The target is the endoribonuclease YbeY.

Target sequence: MNQVIDLQQKIQFDIAAICSYADSLSDAIAEAAGKTFSVAFISNERMKQLNSTFRGKDAATDVLSFPFEAQPFEPESDEIGDIVISAEQAQKQAAENGLSLEGEIKQLILHGVLHLCGYDHETDDGEMNARELELRDELGI

Starting minibinder sequence: RQFYLKVYDRDDGERVLINTASYYLYMALNIFGGDDDDVGDDAEPLRAAFRARFLARYLAVMDELQ

Co-folded model of the target and the binder:
């Protein structure tokens, strides 16, 4: 079961629908089978602080993904990492992209999960983009 | 000795390595810390569970570094 938490109150969305979607990804994505991840929705202010602290960027962004890699001294874990989304940035981008807010959030979570599974579109030969498009078609998003 | 994790941003494509202990502590204290009114009381039990998880991760790293 993947945990979804809403840590902001400015943007309203159907968190129950997002919880159901997050759990469906564990069934739909072979690379995530038997694994768990978390999703946290935060404000732009907190995203800007997080992005500044760890990436040196004085700006909010839409999603940050933090893969979890258990060290040899740690017990085995089914966790693959954490996904942090700015709800405000997601709303802005949904409007710009002609998508519903829920639709935009689902695409952000899918993108984040692929990073947690080890995809890196900056260093690959298009494998992540191809996989993402395949999964979006299968999931109807 | 330091432990690192990757962080990914969707749009700018830049991958950055960050200090794992710093990340866990920041998440526990700042994102899930919850000592102000930014987050409604309805989320508090789940926020406390996230906070405890990140603190446990932090403590495990710090114990190894001793």
């Amino acid at each position: 079961m993947n945990q979804v938490i809403d840590l902001q109150q400015k943007i309203q969305f159907d968190i129950a629908a997002i919880c159901s979607y997050a759990d469906s990804l564990s069934d739909a994505i072979a690379e995530a089978a038997g694994k768990t991840f978390s999703v946290a929705f935060i404000s732009n202010e907190r995203m800007k602080q997080l992005n500044s602290t760890f990436r040196g960027k004085d700006a909010a962004t839409d999603v940050l993904s933090f893969p979890f890699e258990a060290q040899p001294f740690e017990p085995e874990s089914d966790e693959i990492g954490d996904i942090v989304i700015s709800a405000e940035q997601a709303q802005k981008q949904a409007a710009e992209n002609g998508l519903s807010l829920e639709g935009e959030i689902k695409q952000l979570i899918l993108h984040g999960v692929l990073h947690l599974c080890g995809y890196d579109h900056e260093t690959d030969d298009g494998e992540m983009n191809a996989r993402e498009l395949e999964l979006r078609d299968e999931l109807g998003i | 000795r330091q432990f690192y994790l990757k962080v990914y941003d969707r749009d700018d494509g830049e991958r950055v390595l960050i200090n794992t202990a710093s990340y866990y502590l920041y998440m526990a204290l700042n994102i899930f810390g919850g000592d102000d009114d930014d987050v409604g009381d309805d989320a508090e039990p789940l926020r406390a569970a996230f906070r405890a998880r990140f603190l446990a991760r932090y403590l495990a790293v710090m114990d190894e570094l001793q």

Every structure and outcome described here is a prediction from a structural model, plausible but untested by experiment.

What does V7L do, in the binder's first strand? Predicted binding stays about the same. Leucine rests against the target's Arg55, Leu64 and Phe66 just as valine does, so the site seems to accept a slightly larger branched side chain without rewarding it. The starting design remains the parent.

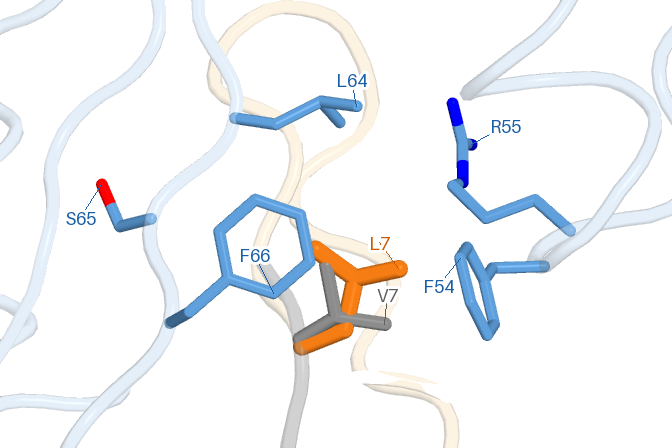
V7L beside the target's Phe54, Arg55, Leu64, Ser65 and Phe66, with the old side chain gray, the new one orange and target residues blue. These views use one predicted model apiece and draw its polar contacts as dashes; the text follows the consensus of the predictions, so the two can differ.

How about M27V, in the first helix? This design is predicted to bind more weakly. Methionine only grazes the target's Leu50 and Val84, but valine makes no lasting contact, and the binder's Tyr24 also loses the target's Phe68. Valine is shorter and less suited to a helix, and either could matter. The parent keeps Met27.

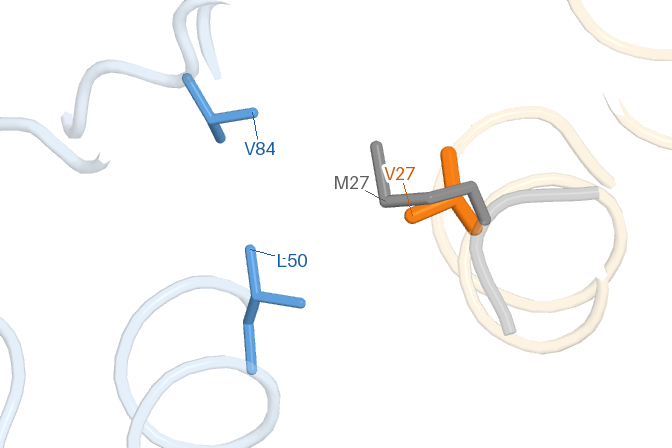
M27V with the target's Leu50 and Val84.

What happens with A60R, in the second helix? The design is predicted to bind more tightly and becomes the parent. Alanine hardly reaches the target's Phe73, whereas arginine lies against Phe73, Glu74 and Pro75. No salt bridge appears, so the benefit probably comes from the long side chain covering more of this target loop.

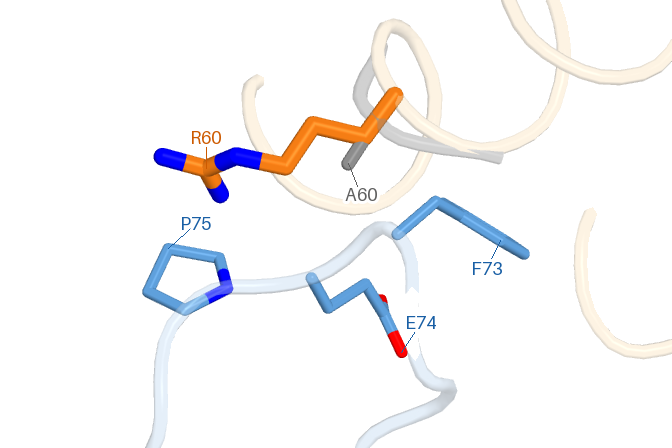
A60R with the target's Phe73, Glu74 and Pro75.

And L5M+F50L, in the first strand and second helix? Tighter binding is predicted, and both mutations pass into the parent. Met5 keeps leucine's contact with the target's Phe66, while Leu50 holds on to the target's Ile5 but gives up Gln3 and Ser38. The binder's Lys6 trades a salt bridge with the target's Asp120 for one with Glu69, and its Asn30 gains a backbone hydrogen bond with the target's Arg46. These rearrangements may help, but neither mutation can be credited alone.

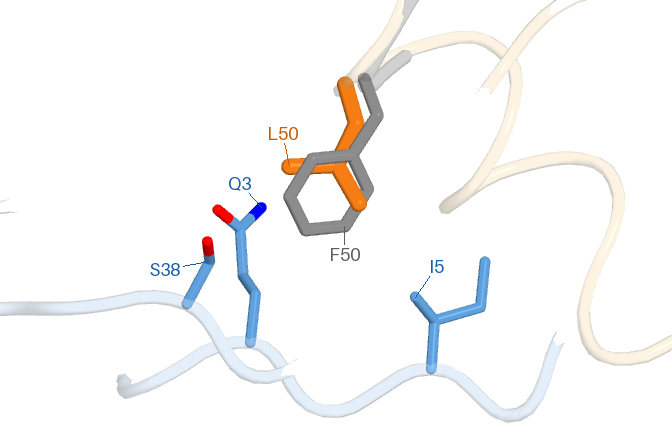
F50L with the target's Gln3, Ile5 and Ser38.

What follows from F32R, in the loop after the first helix? The design is predicted to bind much more weakly and is set aside. Phenylalanine sits on the target's Leu7 and Ala40, while arginine merely brushes Leu7 and Arg46. The binder's nearby Ile31 also loses the target's Ile42. A charged group is a poor substitute for a ring on this nonpolar patch, and the target's Arg46 may repel it as well.

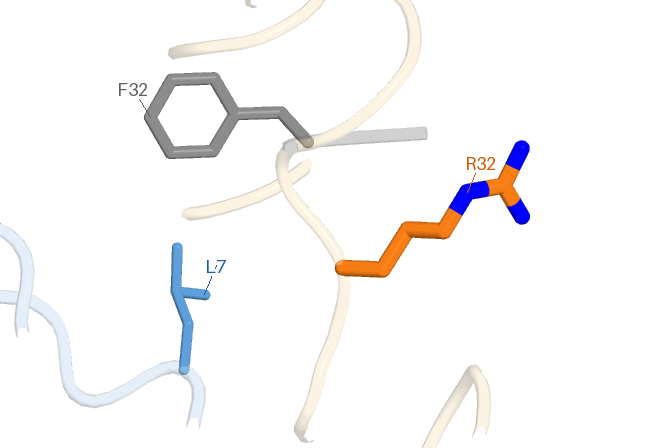
F32R with the target's Leu7.

Does A52S, in the second helix, matter? It leaves predicted binding essentially unchanged, and the parent stands. Neither alanine nor serine stays in touch with the target, so the added hydroxyl has no partner there.

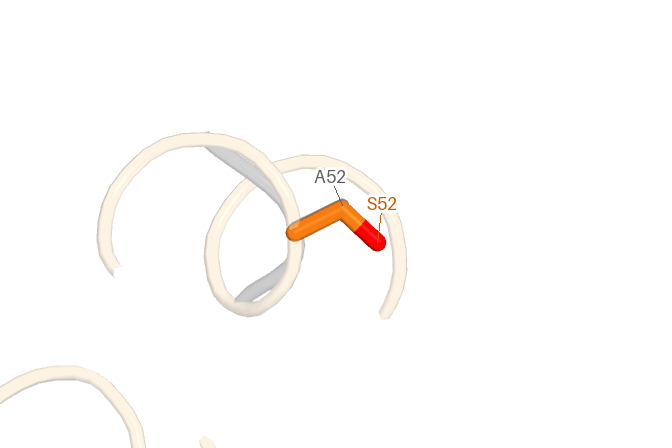
A52S, with no target residue near enough to be drawn.

What about D9E+D12E, which lengthens the acidic side chains at the end of the first strand and in the following loop? Binding is predicted to be about the same, so neither is kept. Glu9 preserves aspartate's salt bridge with the target's Arg55 and hydrogen bond to Thr61, and no longer lies close to the like charge of Asp62. Glu12 gives up its bridge to Arg55 and leans on the target's His121. The changes may cancel, or each may matter little.

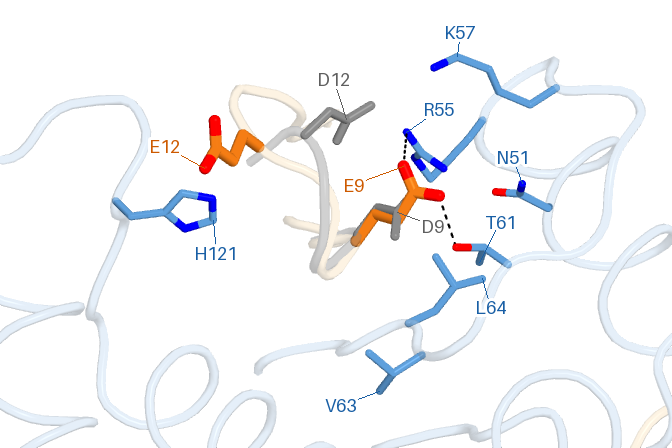
D9E+D12E among the target's Asn51, Arg55, Lys57, Thr61, Val63, Leu64 and His121.

How does V7M fare? This one is predicted to bind far more weakly, and the parent retains valine. Methionine leaves the target's Arg55 and Leu64 and lies against Phe54 and Phe66, while the binder's Met5 loses Phe66. Since leucine is tolerated, the trouble is probably methionine's longer, unbranched shape, which seems not to seat in the same place.

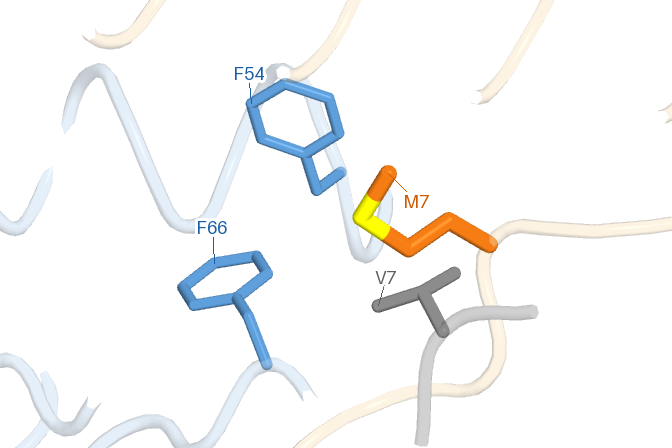
V7M with the target's Phe54 and Phe66.

What comes of R57Y+E64V, both in the second helix? Much weaker binding is predicted, and the pair is dropped. Arg57 lies on the target's Phe68 and forms salt bridges with Glu79 and Asp82. Tyrosine turns instead to the target's Phe73 and Glu74, hydrogen bonding to the latter, while Val64 loses the contact that glutamate has with Phe73. Removing a positive charge from an acidic patch is a likely cost, though the design cannot separate the two mutations.

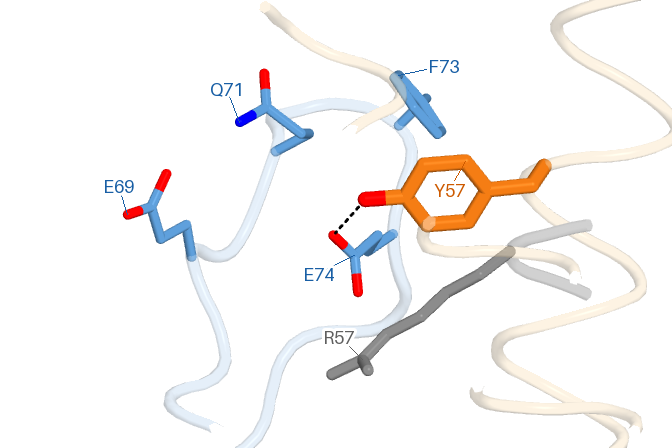
R57Y with the target's Glu69, Gln71, Phe73 and Glu74.

What of L46Y, earlier in that helix? It is predicted to bind more weakly, so leucine stays. Leu46 touches the target's Gln3 and Ile5, but tyrosine keeps only Ile5. The binder's Arg47 loses that same isoleucine, and its Ile31 loses the target's Ile42. A rigid, polar-tipped ring may fit this target strand less well than leucine does.

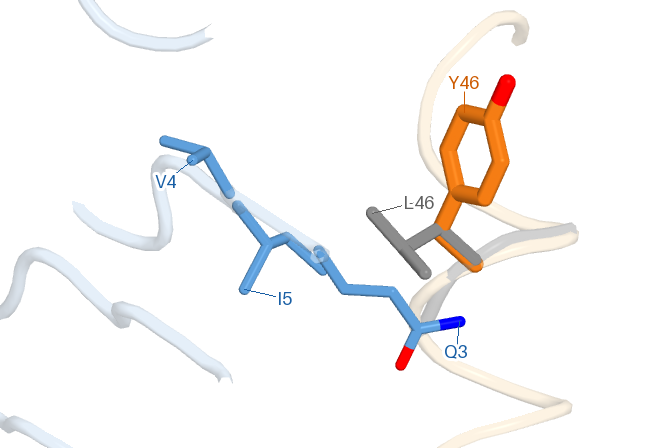
L46Y with the target's Gln3, Val4 and Ile5.

And if the mutations are V7I+L46H? The prediction is weaker binding, and the parent is unchanged. Ile7 keeps valine's contacts with the target's Arg55, Leu64 and Phe66. His46, like tyrosine, holds the target's Ile5 but loses Gln3, and the binder's Ile31 again leaves the target's Ile42. That resemblance casts suspicion on histidine, although isoleucine is not tested alone.

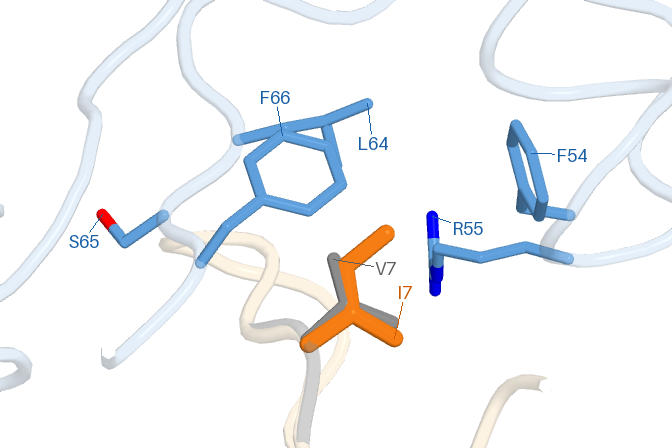
V7I with the target's Phe54, Arg55, Leu64, Ser65 and Phe66.

What does V7F bring? The design is predicted to bind much more weakly and is not adopted. Like methionine, phenylalanine abandons the target's Arg55 and Leu64 and lies on Phe54 and Phe66. The binder shifts on the target, with its Phe3 moving from the target's Gln71 and Phe73 to Arg55 and a backbone pairing with Ser65. The ring appears too large for valine's site, and the strand seems to slide as a result.

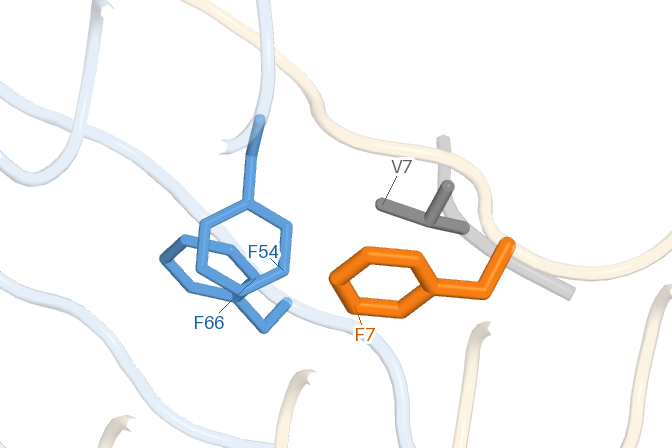
V7F with the target's Phe54 and Phe66.

How does D12Q, in the loop between the strands, turn out? Predicted binding hardly moves, and the parent keeps aspartate. The salt bridge with the target's Arg55 disappears, and glutamine just skims Glu122. That bridge therefore looks dispensable, perhaps because the binder's Asp9 also pairs with Arg55.

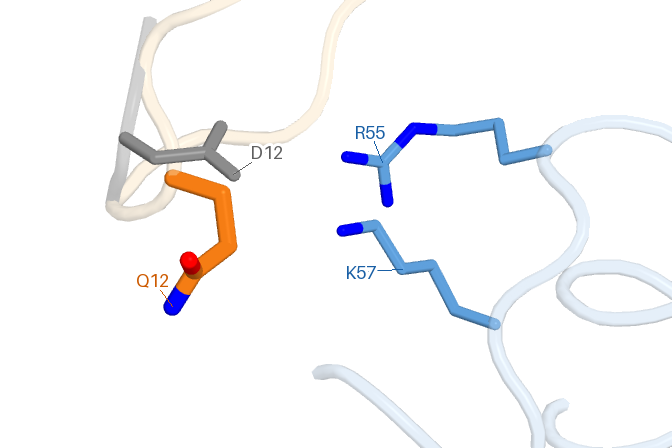
D12Q with the target's Arg55 and Lys57.

What is the effect of D36N, in the loop between the helices? No real change in binding is predicted, so the parent carries on. Aspartate has only a glancing contact with the target's Arg46, and asparagine has similarly light ones with Arg46 and Leu7. The charge seems to contribute little here.

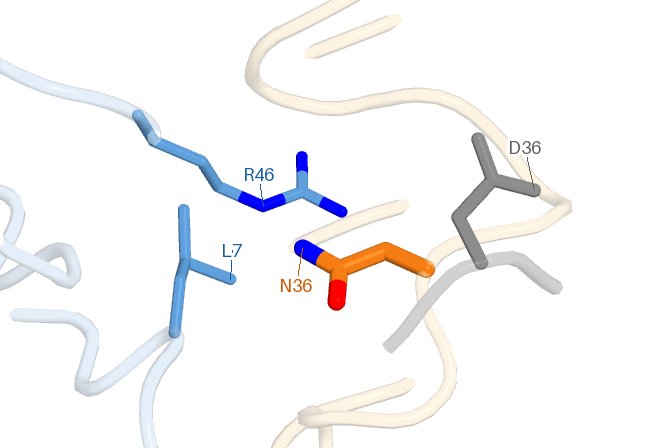
D36N with the target's Leu7 and Arg46.

What about D11E, back in the loop between the strands? This design is predicted to bind more tightly and takes over as the parent. Aspartate offers only a like charge near the target's Asp62. Glutamate still has that neighbor, but it also rests against the target's Thr61 and Asp62 and hydrogen bonds to Gln89. The binder's Tyr8 gains a hydrogen bond to the target's Asp120 too. With the charge unchanged, the extra reach is the likely advantage.

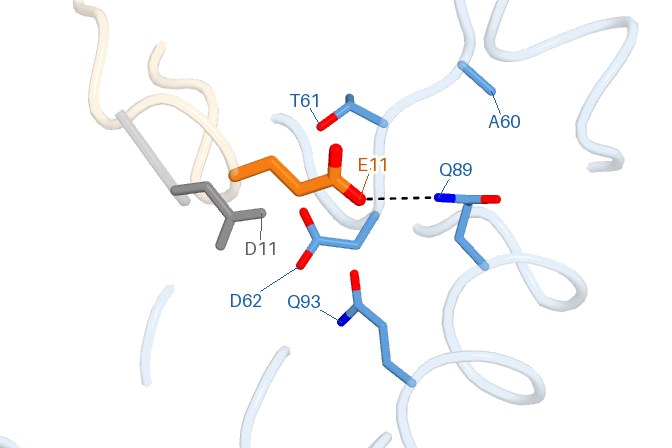
D11E with the target's Ala60, Thr61, Asp62, Gln89 and Gln93.

What happens with I18A, in the second strand? Binding is predicted to weaken, and the parent keeps isoleucine. Ile18 spans the target's Phe54 and Phe66, whereas alanine reaches only Phe54. The binder's Val7 also loses the target's Leu64, and its Tyr8 loses the hydrogen bond to the target's Asp120. Isoleucine's bulk probably both fills space between the aromatic rings and steadies the adjacent strand.

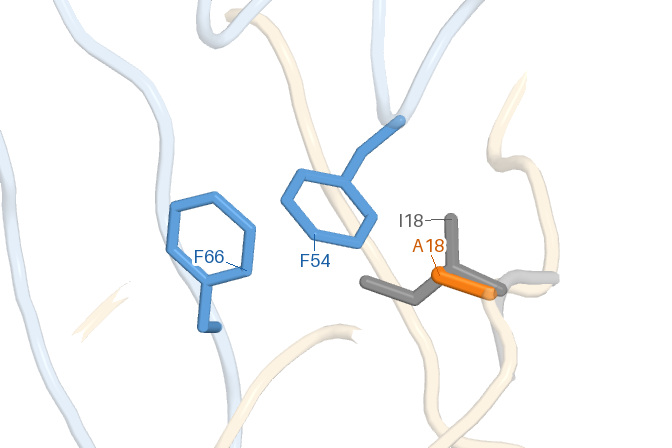
I18A with the target's Phe54 and Phe66.

Does D37S, in the loop between the helices, make a difference? It is predicted to bind about as well as the parent, which stays in place. Neither side chain has a persistent contact with the target, consistent with the charge being unimportant to the interface.

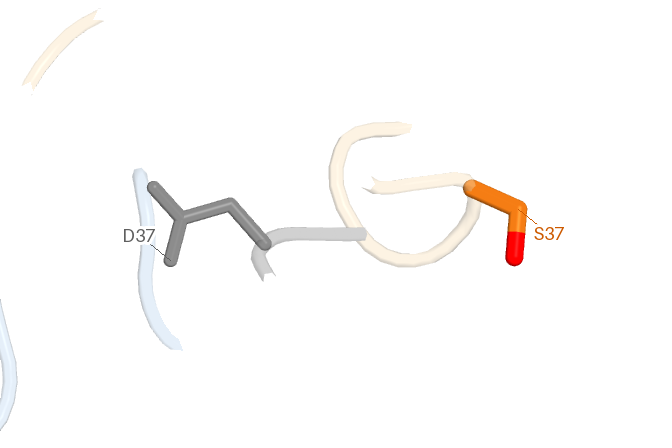
D37S, with no target residue near enough to be drawn.

The best design overall carries L5M+D11E+F50L+A60R. It is predicted to bind much more tightly than the starting design, and its interface is modelled with confidence.

Its sequence: RQFYMKVYDREDGERVLINTASYYLYMALNIFGGDDDDVGDDAEPLRAALRARFLARYLRVMDELQ

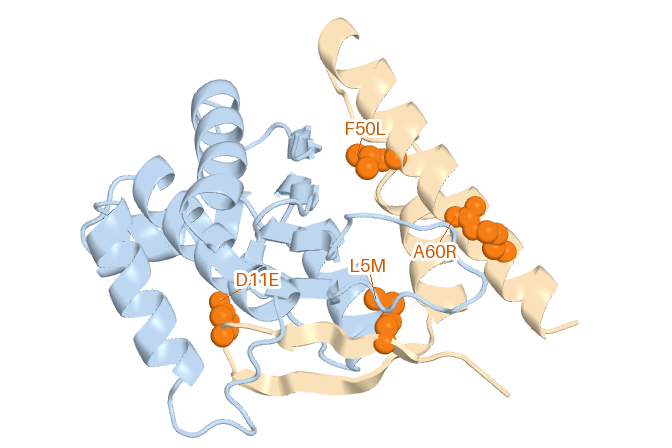
The whole final complex, with the target pale blue, the binder pale orange and the side chains that differ from the start as orange spheres.

So what does YbeY want from a binder? The predictions favor a strand that pairs its backbone with the target's Ser65, as the binder's Tyr8 does, with closely fitted nonpolar side chains alongside. Binder position 7 suits valine or leucine against the target's Leu64 and Phe66, and position 18 needs more than alanine to span the target's Phe54 and Phe66. Phenylalanine is favored at binder position 32, on the target's Leu7 and Ala40, and leucine at 46, on the target's Gln3 and Ile5. Methionine is preferred to valine at 27, and Met5 with Leu50 is favored as a pair.

Among the binder's polar residues, reach appears to pay: glutamate at 11 finds the target's Gln89, and arginine at 60 covers the target's Phe73 loop. The binder's Arg57, facing the target's Glu79, is best kept together with Glu64. Binder positions 12, 36, 37 and 52 tolerate the mild mutations tried. The predictions argue against methionine or phenylalanine at 7, arginine at 32, and tyrosine, or probably histidine, at 46.